Student: The target is the HPt domain-containing protein from Thiocapsa imhoffii.

Target sequence: MTAWWTSVTATPANPAGQSAAPADDESRPLPAPDPGEVLDLAVLIRLEADLGRESVRELLTLFGSEAARRCTRLEAAIAAGDPLEAAKEAHALKGSALTFGACRLSACALSFEQAGRGGDLNFIVQSMPQLLGLLQETQRQLGAHFGA

Starting binder sequence: SESIEEKIRERLEDLEDDEEEFERIEQFLEWIKDLAKELKKEGKLDEDNVDTFVYRFVGKFRKELKKEKGIEFSLEIKENLFSLAMEIVEEAI

Backbone model:
């Protein structure tokens, strides 16, 4: 069944949605999300257009389990006093968040990544409740958007 | 290094008894590996967008399997396929 798969793919231009938005017109940028917005709707609209609503719903289940796994490993890195491992887990969470337009979660994950690379576990420990709250709100809004 | 066939057997043991599913996953993983290499060469794939690349193509692959063959994977297989695809793509770039 090899040929069927190769017939369904287009060369991806921008897995994070950056190329698609600028590729339409670099002189006419998509509206930026409002300050405090949890989700970037332009990313979600493109993701649904690319994959269809049902496929995105299935990916949301995967996103949820992946994010939970990363948070568990992040907490373990904190307990072990291992800021570089915390940075690695935060980087992975940032990547998952970007895929679904979770712009506030990805920004928070970036700050955790930067803090971990700088050895600042105290920032990560103090900010962990904020990350978990953003993840929970992100999952709620993604579910509401796609009817999951 | 370890072949994709060997990696599937290690990470997706439940599939060893379903030759059709095994073959499709192997072909997809080989294809996404080769695509990742080409996109890296073109400057279109890097550490900042690799997660999105893998999510989208794992999503497309599963959508097509469900559409064409009615194949649905358990959550465990979905997680392991994603993890394996990430590993393969990251090693390729």

Tutor: All structures and binding outcomes here are computed predictions, not measurements.

Student: Is binding worse or better with leucine in place of the binder's Phe82?

Tutor: Worse, by prediction. Phenylalanine lies against the target's Leu62 and Glu66, while leucine reaches only Leu62. Binder Tyr55 also loses its contact with target Leu62 and its hydrogen bond to target Ser96. A broad ring probably covers this surface better. The starting design remains the running best.

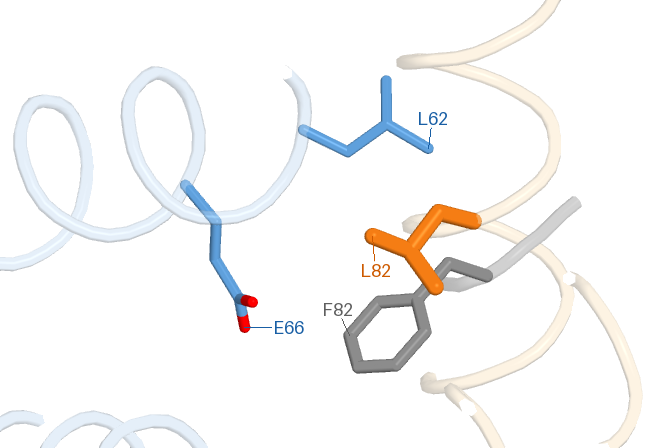
Leucine (orange) in place of binder Phe82 (gray), with target Leu62 and Glu66 (blue). The close-ups each come from a single predicted structure, whose polar contacts are dashed; the discussion ignores those that don't recur across predictions.

Student: Does tyrosine in place of Phe61 favour or disfavour binding?

Tutor: It is predicted to do neither, so phenylalanine stays. The original ring touches the target's Trp4 and Trp5, and tyrosine keeps only Trp5. An aromatic ring here seems to serve with or without the hydroxyl.

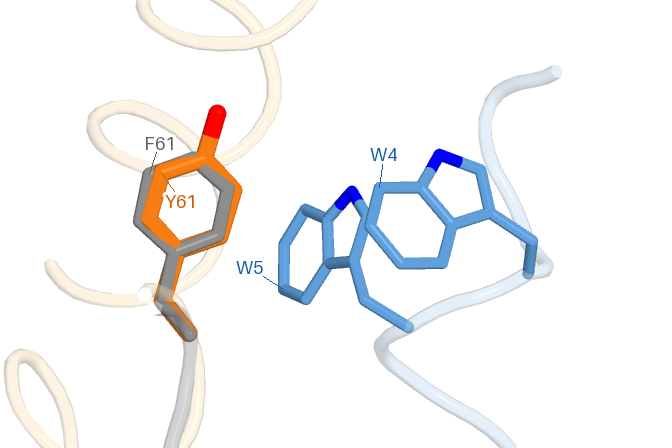
Tyrosine in place of binder Phe61, with target Trp4 and Trp5.

Student: Is the variant with glutamate in place of Phe53, aspartate in place of Gly59 and glutamate in place of Lys78 worse at binding than the running best?

Tutor: Yes, far worse in the prediction, and it is dropped. The binder sits differently, and position 53 loses the target's Pro15. Positions 59 and 78, which grazed target Leu51, Leu59 and Leu62, now face elsewhere: Asp59 meets target Leu84, and Glu78 pairs with target Arg117. Added negative charge may suit the original leucine-rich surface poorly, but no single swap can be blamed.

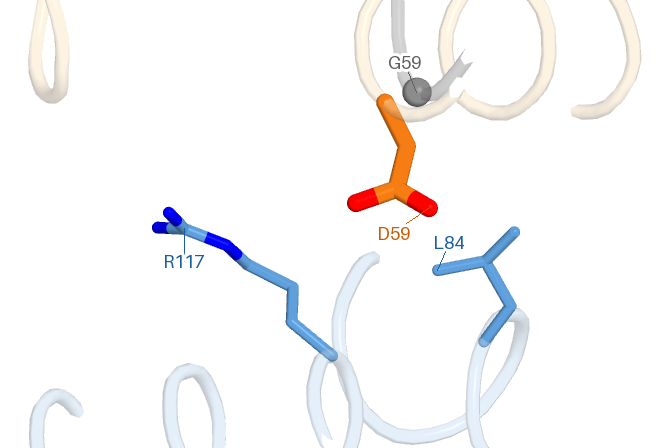
Aspartate in place of binder Gly59, with target Leu84 and Arg117 and the old binder laid onto the new pose.

Student: What happens to binding with proline in place of Lys60?

Tutor: It is expected to fall sharply, so lysine stays. Lys60 forms a salt bridge with the target's Asp50 and rests on its Leu51, whereas the variant has no reliable placement on the target. Proline lacks the backbone hydrogen a helix needs, so it probably distorts the binder's main contact helix.

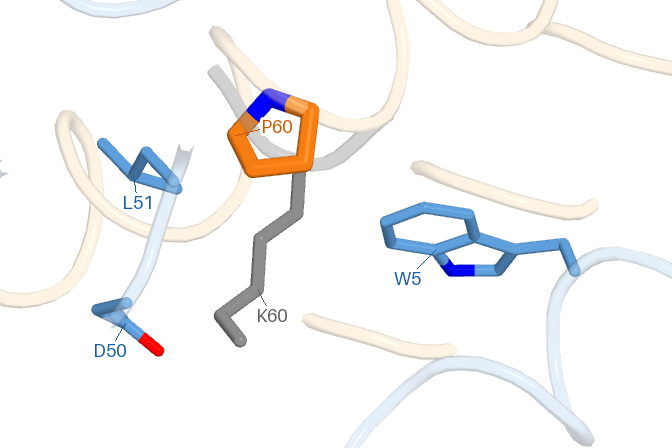
Proline in place of binder Lys60, laid onto the earlier pose, with target Trp5, Asp50 and Leu51.

Student: Is binding worse or better with valine in place of Leu65?

Tutor: Neither; predicted binding is about unchanged, and leucine stays. Leucine leans on the target's Trp4, while the shorter valine only brushes its Trp5. Binder Trp31 picks up target Trp4 and a hydrogen bond to the backbone of target Ser7, which may compensate.

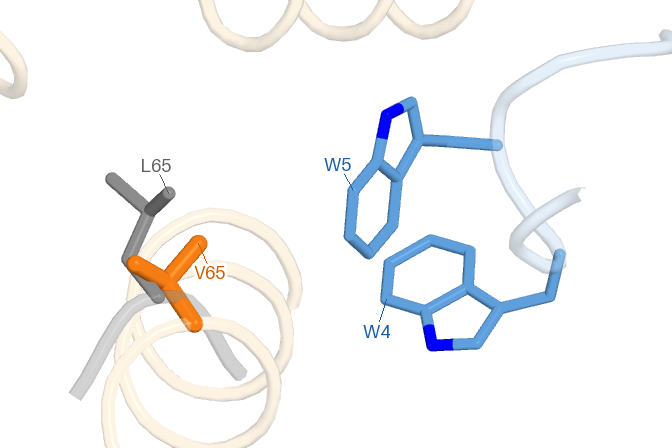
Valine in place of binder Leu65, with target Trp4 and Trp5.

Student: Comment on whether glutamine in place of Asp51 favours or disfavours binding.

Tutor: It favours predicted binding, and this variant becomes the running best. Both side chains touch the target's Gly95, so that contact doesn't explain the gain. Elsewhere, binder Glu47 reaches target His91, and binder Tyr55 meets target Leu59 and moves its hydrogen bond from target Ser96 to Glu66. Binder Lys60 loses its salt bridge. The longer, neutral side chain may let its neighbours settle better.

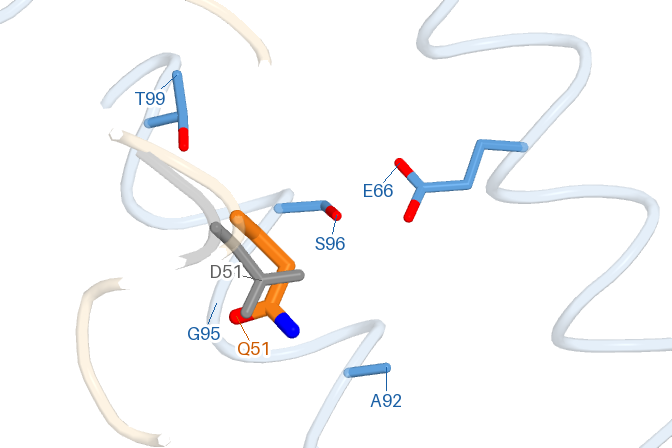
Glutamine in place of binder Asp51, with target Glu66, Ala92, Gly95, Ser96 and Thr99.

Student: Is the variant with phenylalanine in place of Lys66, valine in place of Glu72 and arginine in place of Glu79 worse at binding than the running best?

Tutor: Yes, it is predicted to be far worse and is set aside. Lys66's salt bridges to the target's Glu54 and Glu58 disappear, as does Glu79's hydrogen bond to target Ser65. The binder shifts, and none of the new side chains makes lasting contact. Removing Glu72 should ease repulsion from target Glu58, but the combined losses apparently outweigh any relief.

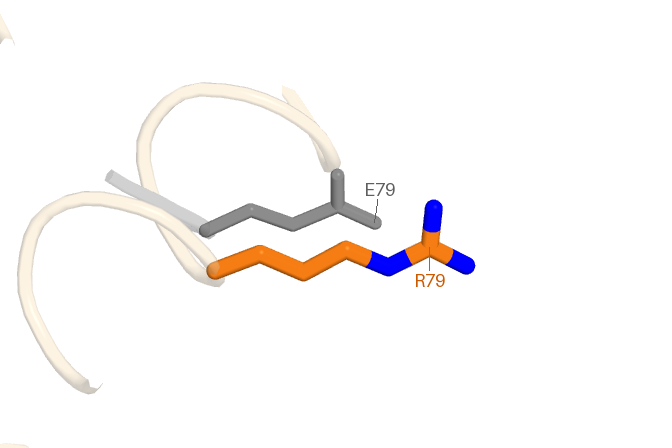
Arginine in place of binder Glu79, with the old binder laid onto the new pose.

Student: What happens to binding with leucine in place of Val58?

Tutor: It is predicted to go up, so Leu58 joins Gln51 in the running best. Valine has no consistent contact, and leucine only just reaches the target's Leu62. Binder Gly59 gains a backbone hydrogen bond to target Ser55, and binder Leu75 meets target Thr61, though binder Tyr55 leaves target Leu59. The benefit may be indirect, with the larger side chain adjusting how the helices sit.

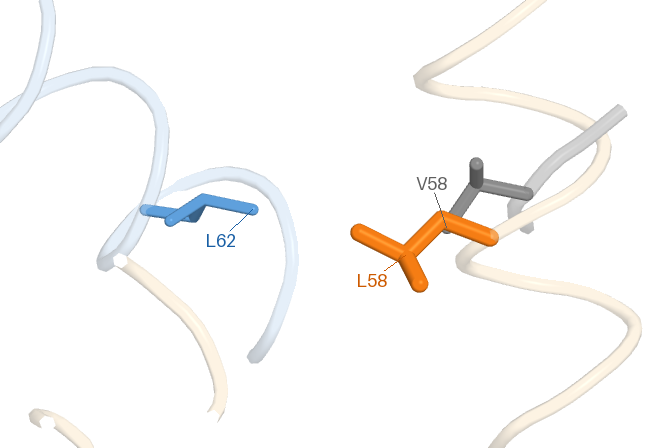
Leucine in place of binder Val58, with target Leu62.

Student: Is binding worse or better with isoleucine in place of Tyr55?

Tutor: Far worse, as modelled, so tyrosine stays. It nestles among the target's Leu62, Phe63, Ser96, Thr99 and Phe100 and hydrogen-bonds to its Glu66. With isoleucine, no convincing bound arrangement emerges. This pocket seems to need more than hydrophobicity, and isoleucine has neither the long flat ring nor the polar tip.

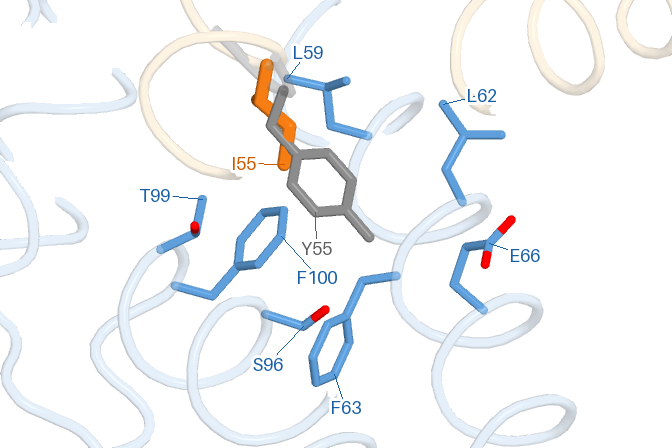
Isoleucine in place of binder Tyr55, with target Leu62, Phe63, Glu66, Ser96, Thr99 and Phe100.

Student: Do tyrosine in place of Arg56, alanine in place of Lys78 and aspartate in place of Ser83 together favour or disfavour binding?

Tutor: They favour it in the prediction, and all enter the running best. Arg56 touches the target's Leu47 and pairs with its Asp50; tyrosine gives up that salt bridge and lies against target Ala13, Asp50 and Leu51. Position 78 stays marginal. Asp83 forms a salt bridge with target Arg69, where serine had no regular partner. The binder also shifts, bringing its Gln51 onto target Ser96 and its Arg62 onto target Glu58. Both new packing and charge pairing could help, but their shares can't be separated.

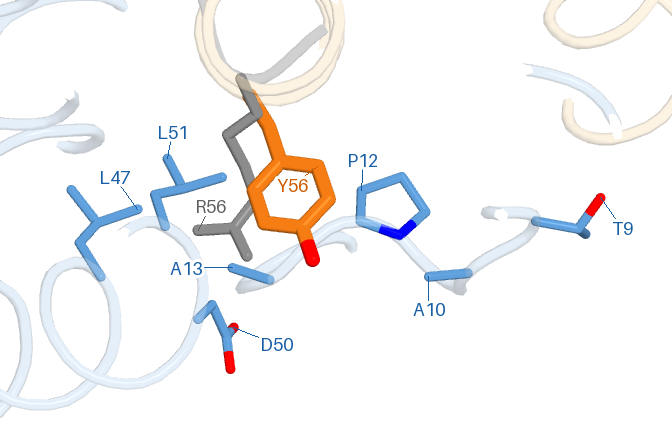
Tyrosine in place of binder Arg56, with target residues including Ala13, Leu47, Asp50 and Leu51.

Student: Is the variant with alanine in place of Leu65, proline in place of Glu68 and valine in place of Leu75 worse at binding than the running best?

Tutor: Yes, computed binding is worse, and the swaps are dropped. Positions 65 and 68 lose the target's Trp4, and position 75 trades packing against target Thr61 for a glancing touch on Ser65. As the binder shifts, its Lys63 loses a hydrogen bond to the backbone of target Leu51. Smaller side chains and a proline within a helix could each contribute.

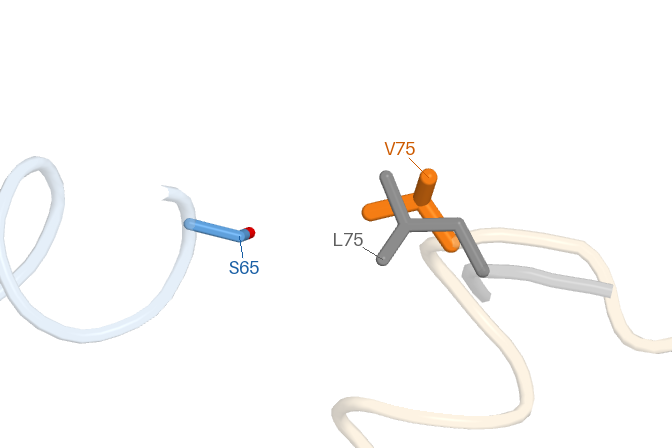
Valine in place of binder Leu75, with target Ser65 and the old binder laid onto the new pose.

Student: What happens to binding with alanine in place of Phe61?

Tutor: It is expected to go down, so phenylalanine stays. The ring meets the target's Trp4 and Trp5, while alanine scarcely reaches Trp4. The binder moves, and its Tyr56 gains a hydrogen bond to target Asp50, but its Lys63 slips off target Leu51. Since tyrosine is tolerated at 61, aromatic bulk is probably what those tryptophans need.

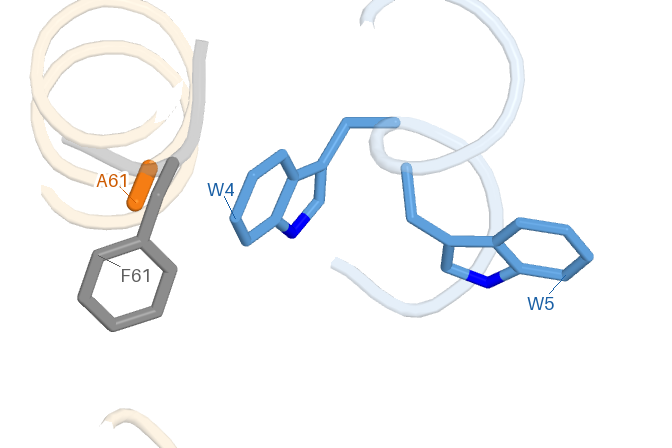
Alanine in place of binder Phe61, with target Trp4 and Trp5.

Student: Is binding worse or better with isoleucine in place of Lys60?

Tutor: Neither; the prediction is much the same, and lysine stays. Isoleucine keeps the target's Leu51 and adds its Met1 and Trp4, while the binder shifts and its Lys63 stops packing against that leucine. Extra hydrophobic contact need not bring a gain. This also suggests that proline's problem here lies in the backbone rather than the lost charge.

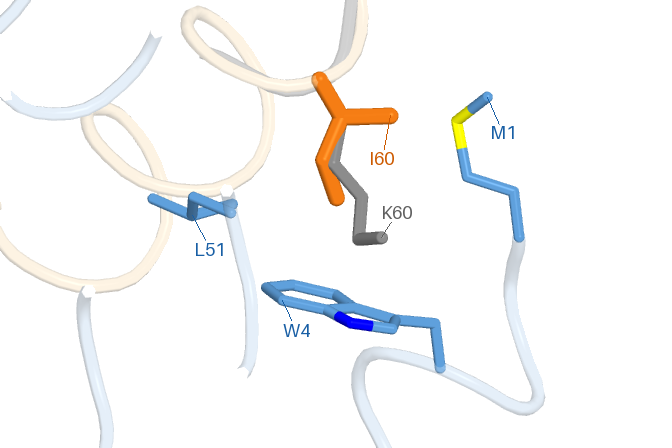
Isoleucine in place of binder Lys60, with target Met1, Trp4 and Leu51 and the old binder laid onto the new pose.

Student: Comment on whether valine in place of Tyr55, phenylalanine in place of Glu68 and histidine in place of Glu79 favour or disfavour binding.

Tutor: They strongly disfavour predicted binding, and none is kept. Val55 touches only the target's Leu59 and Thr99, giving up most of the pocket and the bond to its Glu66. Position 68 loses target Trp4, and His79 still touches target Ser65 but without the hydrogen bond. The shifted binder also loses the backbone hydrogen bonds at its Thr52 and Gly59. Given the isoleucine result, losing Tyr55 is a likely cause, though the other swaps may contribute.

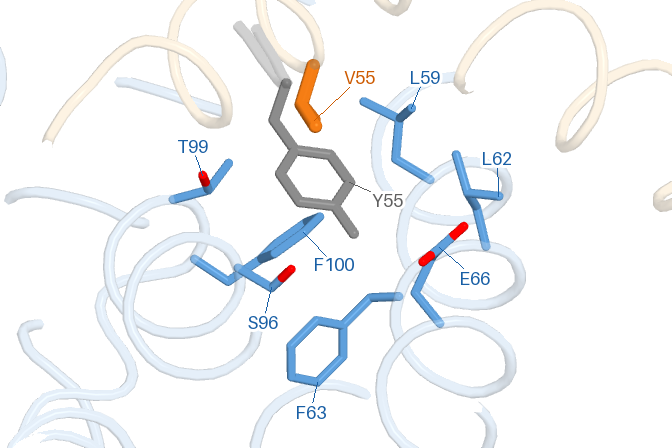
Valine in place of binder Tyr55, with target residues including Leu59, Glu66, Thr99 and Phe100.

Student: Is the variant with lysine in place of Gly59 worse at binding than the running best?

Tutor: Yes, it is modelled as worse, so glycine stays. Glycine's backbone hydrogen-bonds to the target's Ser55. Lysine instead presses against target Ser55, Glu58 and Leu59, forming a salt bridge with Glu58. However, the binder shifts: its Arg62 leaves target Glu58, its Lys63 loses packing with target Leu51, and its Lys66 no longer pairs with target Glu54. Glycine probably allows a close approach worth more than the new charge pair.

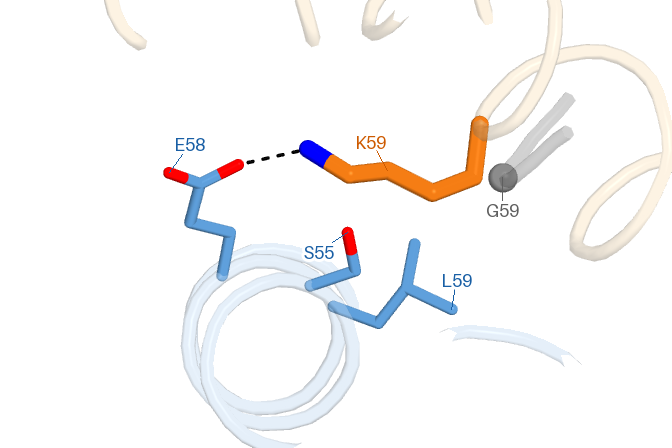
Lysine in place of binder Gly59, with target Ser55, Glu58 and Leu59.

Student: What happens to binding with methionine in place of Arg24?

Tutor: It is expected to stay put, and arginine is retained. Arginine skims the target's Trp4 and Trp5, whereas methionine settles against Trp4, and binder Glu64 gains Trp5. A flexible nonpolar chain suits a tryptophan face, but this contact appears to matter little.

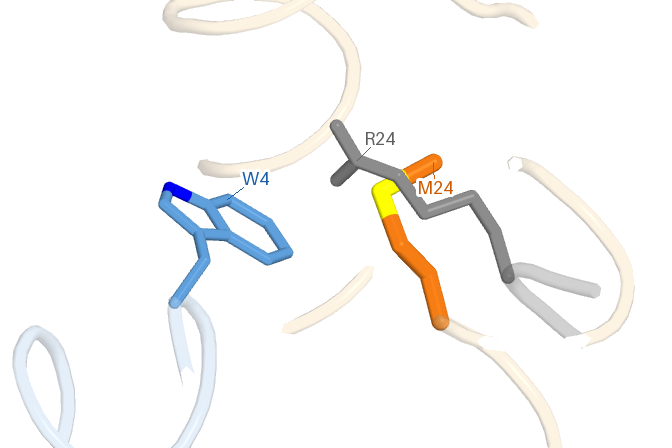
Methionine in place of binder Arg24, with target Trp4.

Student: Is binding worse or better with tyrosine in place of Phe57, glutamate in place of Phe61 and aspartate in place of Glu68?

Tutor: Worse, by prediction, so the running best stands. Position 57 has no stable contact either way, while 61 and 68 lose the target's Trp4 and Trp5 patch. The binder shifts, with its Asn49 replacing its Gln51 against target Gly95. Losing the ring at 61 is a plausible cause, as with alanine, although this variant doesn't isolate it.

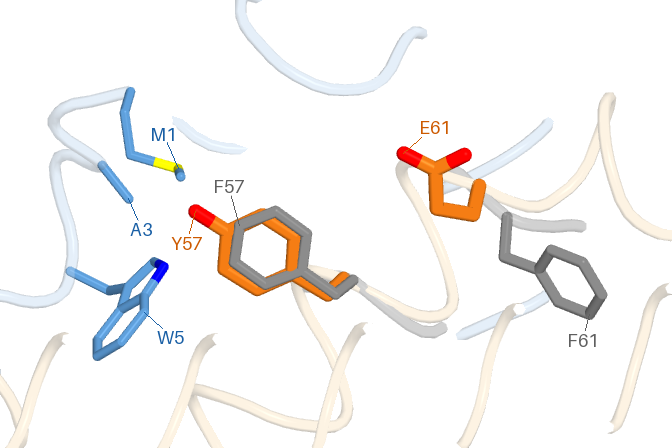
Tyrosine and glutamate in place of binder Phe57 and Phe61, with target Met1, Ala3 and Trp5 and the old binder laid onto the new pose.

Student: Does tyrosine in place of Phe82 favour or disfavour binding?

Tutor: It does neither in the prediction, so phenylalanine stays. In the running best, Phe82 rests against the target's Glu66. Tyrosine keeps that contact and adds target Leu62 as the binder shifts. Alongside the earlier leucine result, this suggests that the ring matters and the hydroxyl is optional.

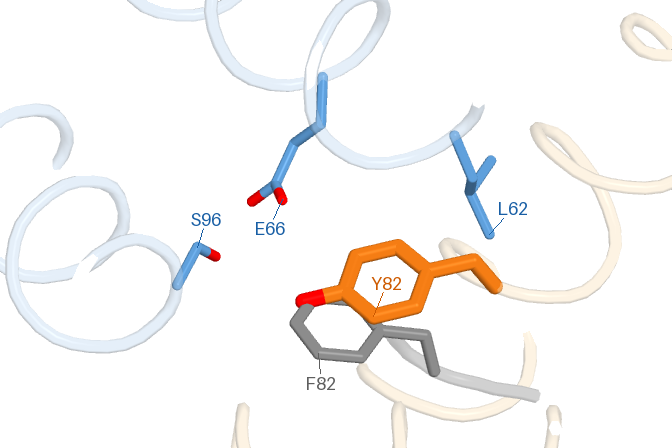
Tyrosine in place of binder Phe82, with target Leu62, Glu66 and Ser96.

Student: Which design is best overall?

Tutor: The one carrying Gln51, Tyr56, Leu58, Ala78 and Asp83. It is predicted to bind far better than the start, with a confidently modelled interface.

Its sequence: SESIEEKIRERLEDLEDDEEEFERIEQFLEWIKDLAKELKKEGKLDEDNVQTFVYYFLGKFRKELKKEKGIEFSLEIAENLFDLAMEIVEEAI

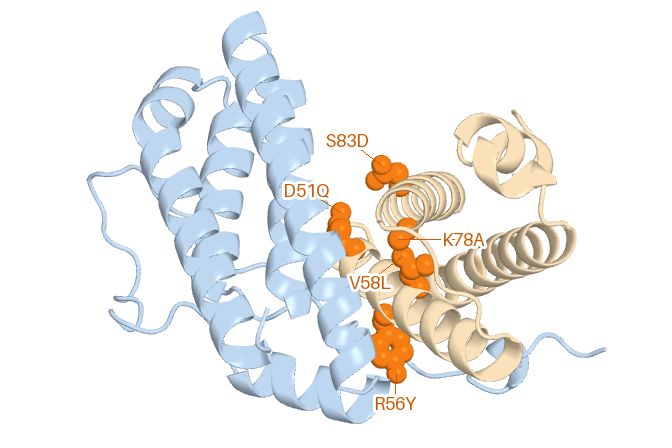
The final complex, with the target pale blue, the binder pale orange and side chains that differ from the start as orange spheres.

Student: So what does this target want from a binder?

Tutor: The predictions favour tyrosine at binder position 55, filling the pocket around target Leu62, Phe63 and Phe100 and bonding to target Glu66. They favour aromatic rings at 61, against target Trp4 and Trp5, and at 82, against target Glu66. Glycine suits 59, while glutamine at 51 and leucine at 58 each help, perhaps indirectly.

Around that core, the best model has binder Thr52 hydrogen-bonding to target Thr99, binder Lys66 pairing with target Glu54 and Glu58, and binder Glu79 bonding to target Ser65. Binder Tyr56 covers target Leu51, and binder Asp83 pairs with target Arg69. Support for these comes only from contacts or grouped swaps.

The predictions argue against proline in the main contact helix, replacing the rings at 55, 61 or 82 with smaller side chains, and crowding position 59. Added contacts at 24 and 60 bring no clear gain, and a new salt bridge may not pay if it displaces its neighbours.